# Fitting an antibody to the mixed charges of an ArsR-type domain

How does an antibody grip a surface where acids, arginines, small polar groups and an exposed aromatic ring sit close together? Burying any of the polar groups costs it some water, which the binder has to repay with a well-placed partner. That is the problem posed by the HTH arsR-type domain-containing protein from Candidatus Staskawiczbacteria.

The target sequence: MEDKDLIKILKAVANENRFIILKCLCKSKELSVGDLAEMTKSPFRSVSSDISVLRKANLVQTRNHCSNRLYSINNSSFLKGLFQYFLE

The starting antibody Fv: VH: EVQLVESGGGLVQPGGSLRLSCVASGLSLDDFVMSWVRQAPGKGLEWVSAIRGRTGSIYYSDSVKGRFTISRDSSMNTLYLQMDSLRVEDTAVYFCARLLEDIDDESLSYVYYFDYWGQGTLVTVSS VL: QSVVTQPPSVSAAPGQKVTISCSGGSFDDDGVTVSWYQQLPGTAPKLLIYDNSKRPSGIPDRFSGSKSGTSATLDITGLQTGDEADYYCGTRGDRPSSYVFGGGTKLTVL

Computed backbone of the complex, before any changes:
């Protein structure tokens, strides 16, 4: 992993709302954008922007389930410690 | 392939109760936001209530809050609307509909719409 | 909750174009998208347009939508008598699961 990729990951995590989104996804496995907006009690625009940042940092991934876009943690060895912290 | 079939409509007096059902096929109610939308005779569409399949969270419009109860039976794949303390203004065709959510990857806009609708069931509240 | 406004009726001759407008204060928010629904007489609504301008499979390209500022429009070209229906725009409400419809527009093809 290059330094600029690591910096992008650290910047993506160093935000209260994005930190909470990652926590939600660790605990609930797969969630829609509406689920995340509800759980974070955040405006839709904020959630959309935060998800985009997390996706660009490869911290979350998506799949389509019957035309419904679902988000989940993109599990990697670098972030395993952080995700275990969320589950504690 | 996806079908939503409502039933349980009928004639009821003010103050009465009625239970609507929506049987789903081709989708699992536990995966989606499901909603009731109503339309009074000669009037427009009005959102009534929704239940989020993945979280179980429930929301009501102010016009029905405290009188209507949305619920589901996952084993029967059936959505319900229990309507209590019915009023004449609750007279409408009631539709069951699936609500989809997404983010437009280009604009980052929230995409939110009904893609499947049932045929509706008529509720008439009159003396 | 924001009010969504549509003209009560529009009319045009077969083969012509009609534009149905939809306005709402929340539409000025770039994070908000508009959908359009067609309701033929005696039937359930049917999705025509989502995400401002996208058509689901099976909707012909003579139906098109756009959103700019506080306004959204549905354009229907090559009008057919079968297009006589009520047309609704809609958008998300203030809560994640709520929804707001416009008042509806009756299209008459003369």
């Amino acid at each position: 992993m290059e330094d600029k990729d690591l910096i992008k990951i650290l910047k993506a995590v160093a935000n209260e709302n994005r930190f909470i989104i990652l926590k939600c996804l660790c605990k609930s496995k797969e969630l829609s954008v509406g689920d995340l907006a509800e759980m974070t009690k955040s405006p839709f625009r904020s959630v959309s922007s935060d998800i985009s940042v997390l996706r660009k940092a490869n911290l979350v991934q998506t799949r389509n389930h019957c035309s419904n876009r679902l988000y989940s943690i993109n599990n990697s060895s670098f972030l395993k410690g952080l995700f275990q912290y969320f589950l504690e | 392939e996806v079908q939503l079939v409502e039933s349980g409509g009928g004639l009821v007096q003010p103050g009465g109760s009625l239970r609507l059902s929506c049987v789903a096929s081709g989708l699992s109610l536990d995966d989606f936001v499901m909603s009731w939308v109503r339309q009074a005779p000669g009037k427009g569409l009005e959102w009534v209530s929704a239940i989020r399949g993945r979280t179980g969270s429930i929301y009501y419009s102010d016009s029905v809050k405290g009188r209507f109860t949305i619920s589901r039976d996952s084993s029967m794949n059936t959505l319900y609307l229990q309507m209590d303390s019915l009023r004449v203004e609750d007279t409408a065709v009631y539709f069951c509909a699936r609500l989809l959510e997404d983010i437009d990857d280009e604009s980052l806009s929230y995409v939110y719409y009904f893609d499947y609708w049932g045929q509706g069931t008529l509720v008439t509240v009159s003396s | 909750q924001s009010v969504v406004t549509q003209p009560p009726s529009v009319s045009a001759a077969p083969g012509q174009k009609v534009t149905i407008s939809c306005s709402g204060g929340s539409f000025d928010d770039d994070g908000v998208t508009v959908s359009w629904y067609q309701q033929l007489p005696g039937t359930a609504p049917k999705l025509l347009i989502y995400d401002n301008s996208k058509r689901p499979s099976g909707i012909p390209d003579r139906f098109s939508g756009s959103k700019s500022g506080t306004s959204a429009t549905l354009d229907i070209t090559g009008l057919q008598t079968g297009d006589e229906a009520d047309y609704y725009c809609g958008t998300r409400g203030d809560r994640p699961s709520s929804y707001v419809f416009g008042g509806g527009t009756k299209l008459t093809v003369l």

Residues are numbered sequentially along each chain, not by an antibody scheme. Every structure and every effect on binding here is a computational prediction, not a measurement. Each mutant is built on, and compared with, the best design so far, called the parent.

## The light-chain edge and CDR-H2

By the model's reckoning, light-chain Asp29Asn binds about as well as the parent. Asp29, in CDR-L1, forms a salt bridge with target Arg45, while neutral Asn keeps no lasting contact. That bridge seems to contribute little, and the parent stays.

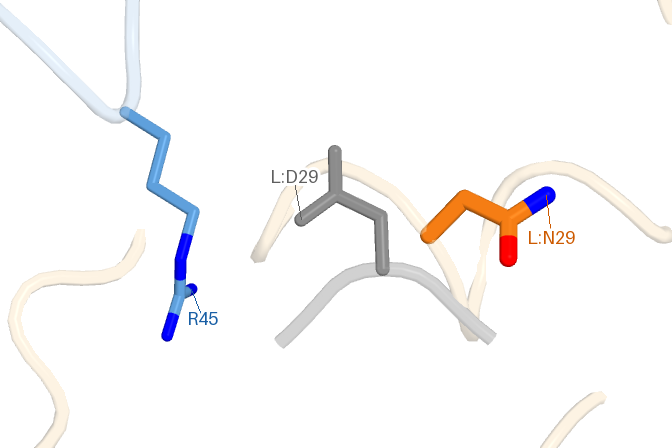
Light-chain Asp29Asn near target Arg45, with the old side chain gray, the new one orange and target residues blue. Here and below, any dashes link polar atoms that lie close in one sampled model; the discussion ignores those that don't recur across predictions.

When heavy-chain Thr55Tyr and Asp102Glu are introduced with light-chain Arg92Leu and Gly93Lys, predicted binding declines sharply. In the parent, Thr55 touches target Asp35 and hydrogen-bonds to Glu38, Asp102 pairs with target Arg69, Arg92 rests on target Phe44, and Gly93 has no steady partner. The mutant cannot be placed reliably on the target, and no single change can be blamed.

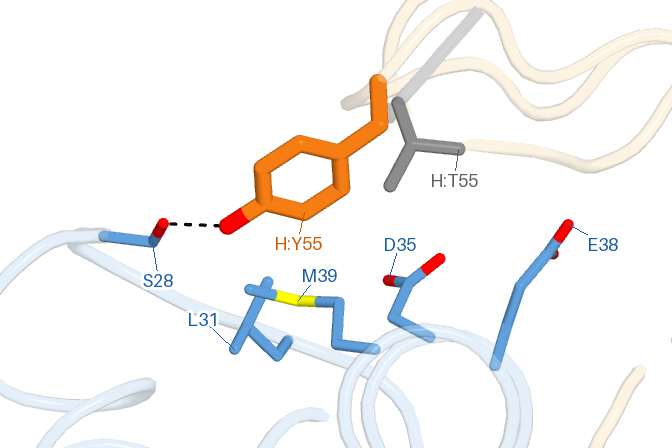
Heavy-chain Thr55Tyr with target Leu31, Asp35, Glu38 and Met39.

Heavy-chain Arg52Tyr is predicted to reduce affinity greatly. From CDR-H2, Arg52 bridges to both Asp35 and Glu38 on a target helix, lies against Gly34 and hydrogen-bonds to Ser32. Tyrosine offers those acids no positive charge, and the model finds no convincing complex.

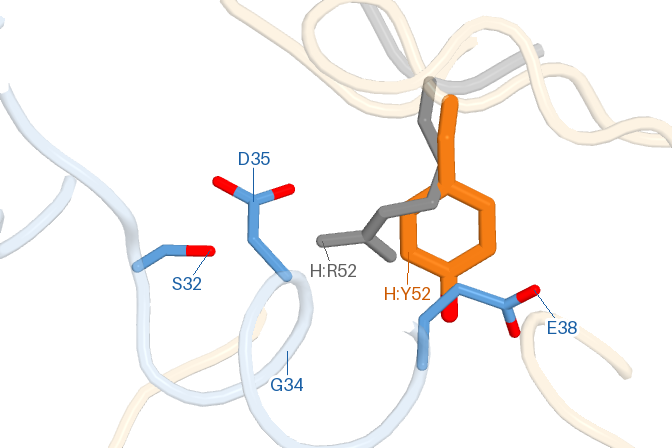
Heavy-chain Arg52Tyr with target Ser32, Gly34, Asp35 and Glu38.

Against the target, heavy-chain Arg52Lys is computed to perform far worse than the parent. The binding mode again becomes uncertain, although the charge is kept. The site probably needs arginine's broad guanidinium group, which can share hydrogen bonds among several partners.

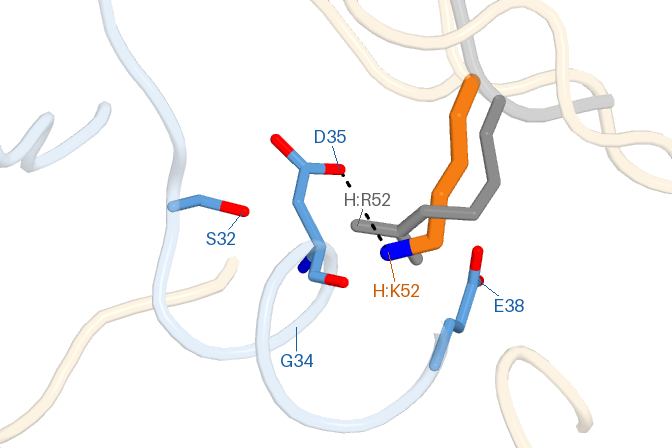
Heavy-chain Arg52Lys with target Ser32, Gly34, Asp35 and Glu38.

## CDR-H3 between strand and helix

The model rates heavy-chain Leu100Thr a stronger binder than the parent. Both side chains touch target Ser67, but the neighbors shift. Heavy-chain Arg98 gains a hydrogen bond to the backbone of target Cys66, and heavy-chain Glu101 uses its backbone to bond with target Asn68 and Arg69, while heavy-chain Phe32 leaves Asn68. The smaller threonine may let the loop settle against the target's strand. This mutant becomes the parent.

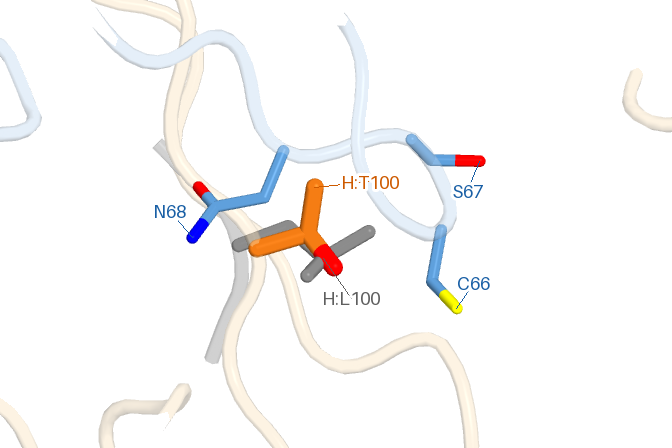
Heavy-chain Leu100Thr with target Cys66, Ser67 and Asn68.

With heavy-chain Asp105Gln, modelled binding falls steeply. Asp105 forms salt bridges with target Arg55 and Arg69, whereas the glutamine mutant has no dependable docked position. A neutral amide is probably a poor substitute for an acid beside two positive charges.

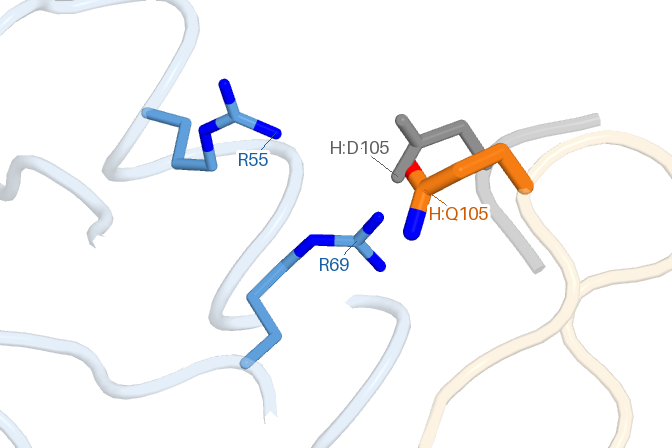
Heavy-chain Asp105Gln with target Arg55 and Arg69.

Heavy-chain Ile103Arg is an affinity-reducing change in the prediction. Isoleucine nestles against target Val33, Ser48 and Ile51, but arginine only grazes target Arg69 and Tyr71. A long cation seems ill suited to this partly nonpolar patch beside a target arginine.

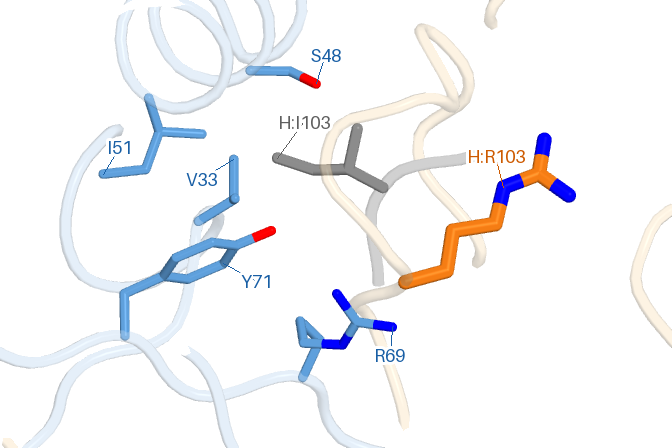
Heavy-chain Ile103Arg with target Val33, Ser48, Ile51, Arg69 and Tyr71.

Heavy-chain Leu108Gly is expected to perform on a par with the parent. Leucine touches target Ser52 and makes a backbone hydrogen bond to Ser48, which glycine merely brushes. Those contacts appear dispensable, or are offset as heavy-chain Phe32 and Thr100 close on target Asn68. The parent is unchanged.

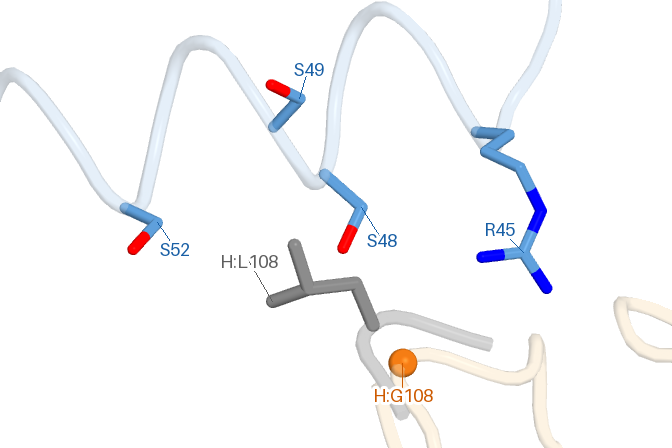
Heavy-chain Leu108Gly with target Arg45, Ser48, Ser49 and Ser52.

## Across CDR-L3 and CDR-H3

By the model's estimate, light-chain Pro96Ser is as good a binder as the parent. This CDR-L3 proline skims target Phe44, and serine skims Glu38 instead. Neither seems to add much, and proline stays.

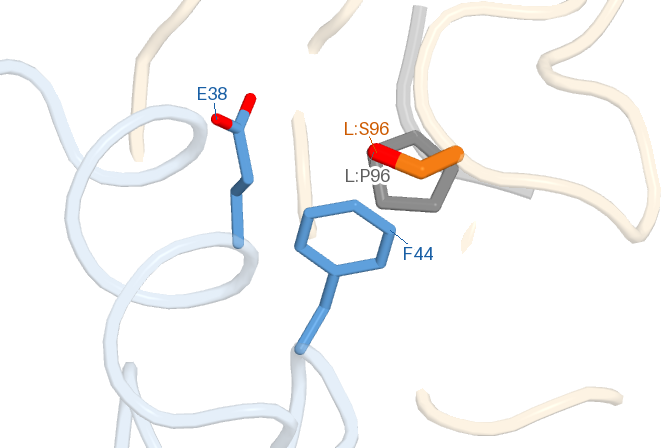
Light-chain Pro96Ser with target Glu38 and Phe44.

When heavy-chain Asp102Phe and Leu108Gly go in together, predicted binding improves. Phe102 gives up the salt bridge to target Arg69 for glancing contacts with Val33, Ser67 and Arg69, and Gly108 again just brushes Ser48. Meanwhile, heavy-chain Arg54 gains bonds to target Ser32 and Asp35, and the heavy-chain Ile103 backbone bonds to Arg69, though a few other hydrogen bonds disappear.

Leu108Gly alone is neutral on the same parent, which points to Phe102 or the pairing. The ring's own sparse contacts do not explain the gain. Both changes are carried forward.

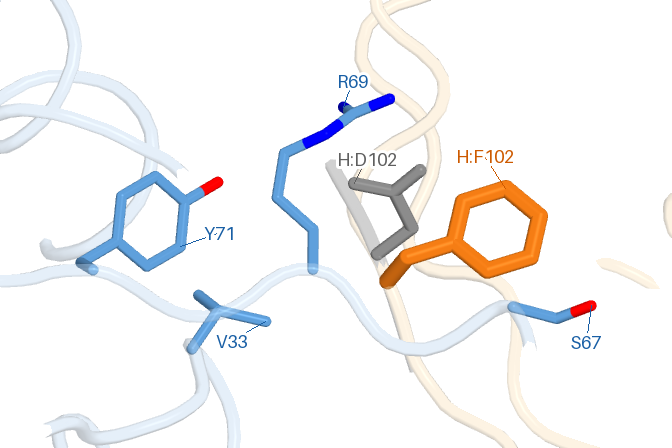
Heavy-chain Asp102Phe with target Val33, Ser67, Arg69 and Tyr71.

Heavy-chain Arg52Asn, Glu101Asp and Ile103Met, combined with light-chain Pro96Leu, are predicted to lower affinity substantially. Asn52 has only a hydrogen bond to target Asp35 in place of the double salt bridge. Met103 leaves target Val33, Ser48 and Arg69 for Phe44. Asp101 keeps its hydrogen bonds to target Ser32 and Asn68, and Leu96 touches target Glu38, as proline does in this parent. Losing Arg52 is a likely cause given the earlier mutants, but this one cannot isolate it.

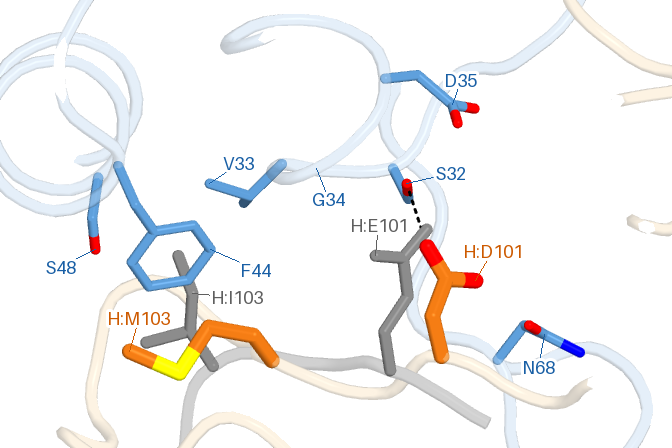
Heavy-chain Glu101Asp and Ile103Met with target Ser32, Val33, Asp35, Phe44, Ser48 and Asn68.

Heavy-chain Thr100Asn is modelled as performing worse than the parent. Asparagine trades contact with target Ser67 for a hydrogen bond to Asn68, and the heavy-chain Ile103 backbone lets go of target Arg69. The fit of the loop seems to matter more than the new bond.

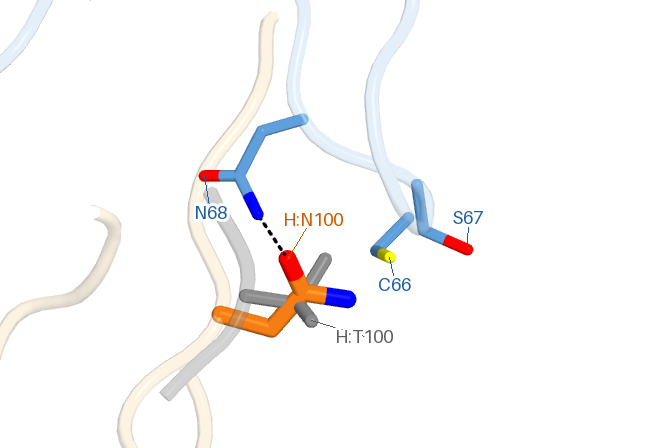
Heavy-chain Thr100Asn with target Cys66, Ser67 and Asn68.

## Around target Phe44 and the CDR-H3 contacts

In the model's view, light-chain Arg92Tyr binds more strongly than the parent. Arg92 has no steady contact in this parent, whereas tyrosine lies against target Phe44, plausibly a favorable meeting of aromatic rings. The heavy-chain Ser107 backbone also gains a hydrogen bond to target Arg45. Heavy-chain Arg52 loses its bond to target Ser32 but keeps its salt bridges. Tyr92 joins the parent.

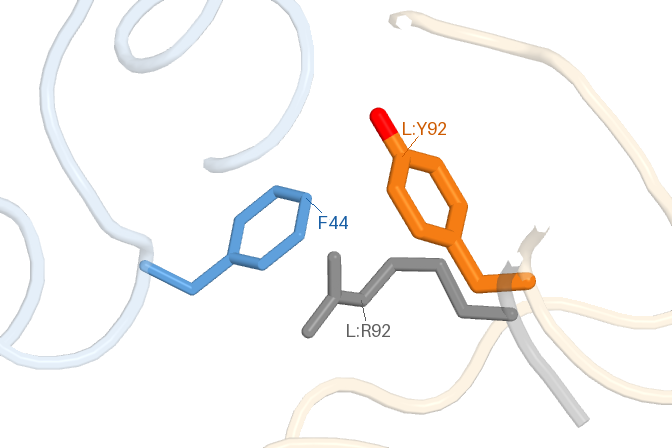
Light-chain Arg92Tyr with target Phe44.

Introducing heavy-chain Thr100His makes computed binding much weaker. Histidine leaves target Ser67 to touch Cys66 and hydrogen-bond to its backbone. As with asparagine, a new bond fails to compensate, suggesting that this spot prefers a compact side chain resting on Ser67.

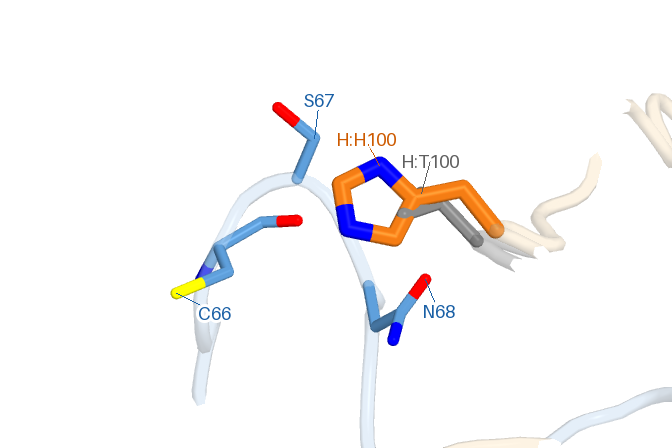
Heavy-chain Thr100His with target Cys66, Ser67 and Asn68.

Together, heavy-chain Tyr59Glu, Ile103Thr, Asp105Glu and Ser107Thr are predicted to enhance affinity. Asp105 has drifted to the fringe of target Arg69 in this parent, and the longer Glu105 restores salt bridges to both Arg55 and Arg69. Thr103 gives up target Val33 but hydrogen-bonds to Ser48 and, through its backbone, to Arg69. Thr107 keeps the backbone bond to target Arg45. Glu59 loses tyrosine's hydrogen bond to target Glu38, which heavy-chain Ser57 now engages. All four are kept, and the credit belongs to the set.

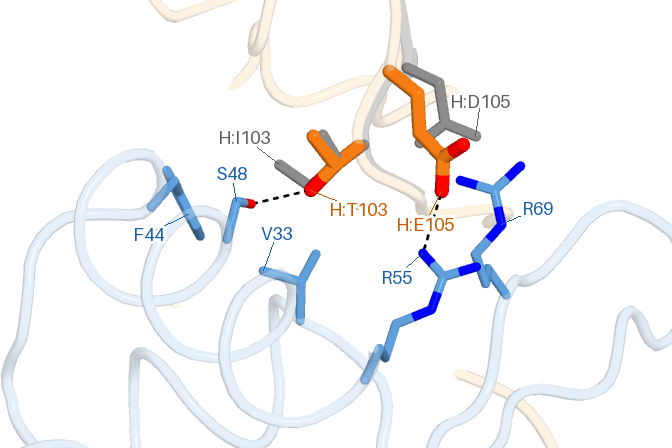
Heavy-chain Ile103Thr and Asp105Glu with target Val33, Phe44, Ser48, Arg55 and Arg69.

## What the target wants

That mutant is the best design overall, with a confidently modelled interface and far better predicted binding than the start. It carries heavy-chain Tyr59Glu, Leu100Thr, Asp102Phe, Ile103Thr, Asp105Glu, Ser107Thr and Leu108Gly, plus light-chain Arg92Tyr.

The final sequence: VH: EVQLVESGGGLVQPGGSLRLSCVASGLSLDDFVMSWVRQAPGKGLEWVSAIRGRTGSIEYSDSVKGRFTISRDSSMNTLYLQMDSLRVEDTAVYFCARLTEFTDEETGSYVYYFDYWGQGTLVTVSS VL: QSVVTQPPSVSAAPGQKVTISCSGGSFDDDGVTVSWYQQLPGTAPKLLIYDNSKRPSGIPDRFSGSKSGTSATLDITGLQTGDEADYYCGTYGDRPSSYVFGGGTKLTVL

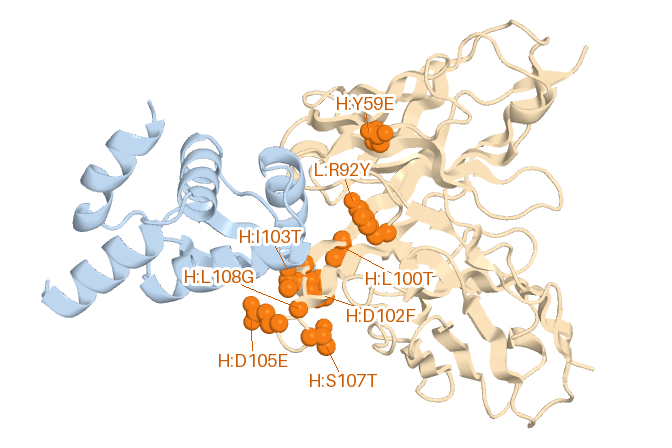
The final complex, with the target pale blue, the binder pale orange and side chains that differ from the start as orange spheres.

The predictions favor arginine at heavy-chain 52 for target Asp35 and Glu38, and an acid at heavy-chain 105 for target Arg55 and Arg69. They favor compact threonine at heavy-chain 100 against target Ser67, and tyrosine at light-chain 92, which joins heavy-chain Tyr110 on target Phe44. Heavy-chain 103 accommodates isoleucine or threonine beside target Ser48, and phenylalanine suits heavy-chain 102, at least alongside Gly108.

They argue against replacing heavy-chain Arg52, even with lysine, and against glutamine at 105, arginine at 103, or asparagine or histidine at 100 in that chain. Light-chain 29 and 96 and heavy-chain 108 look more forgiving, each tolerating the single change tried there.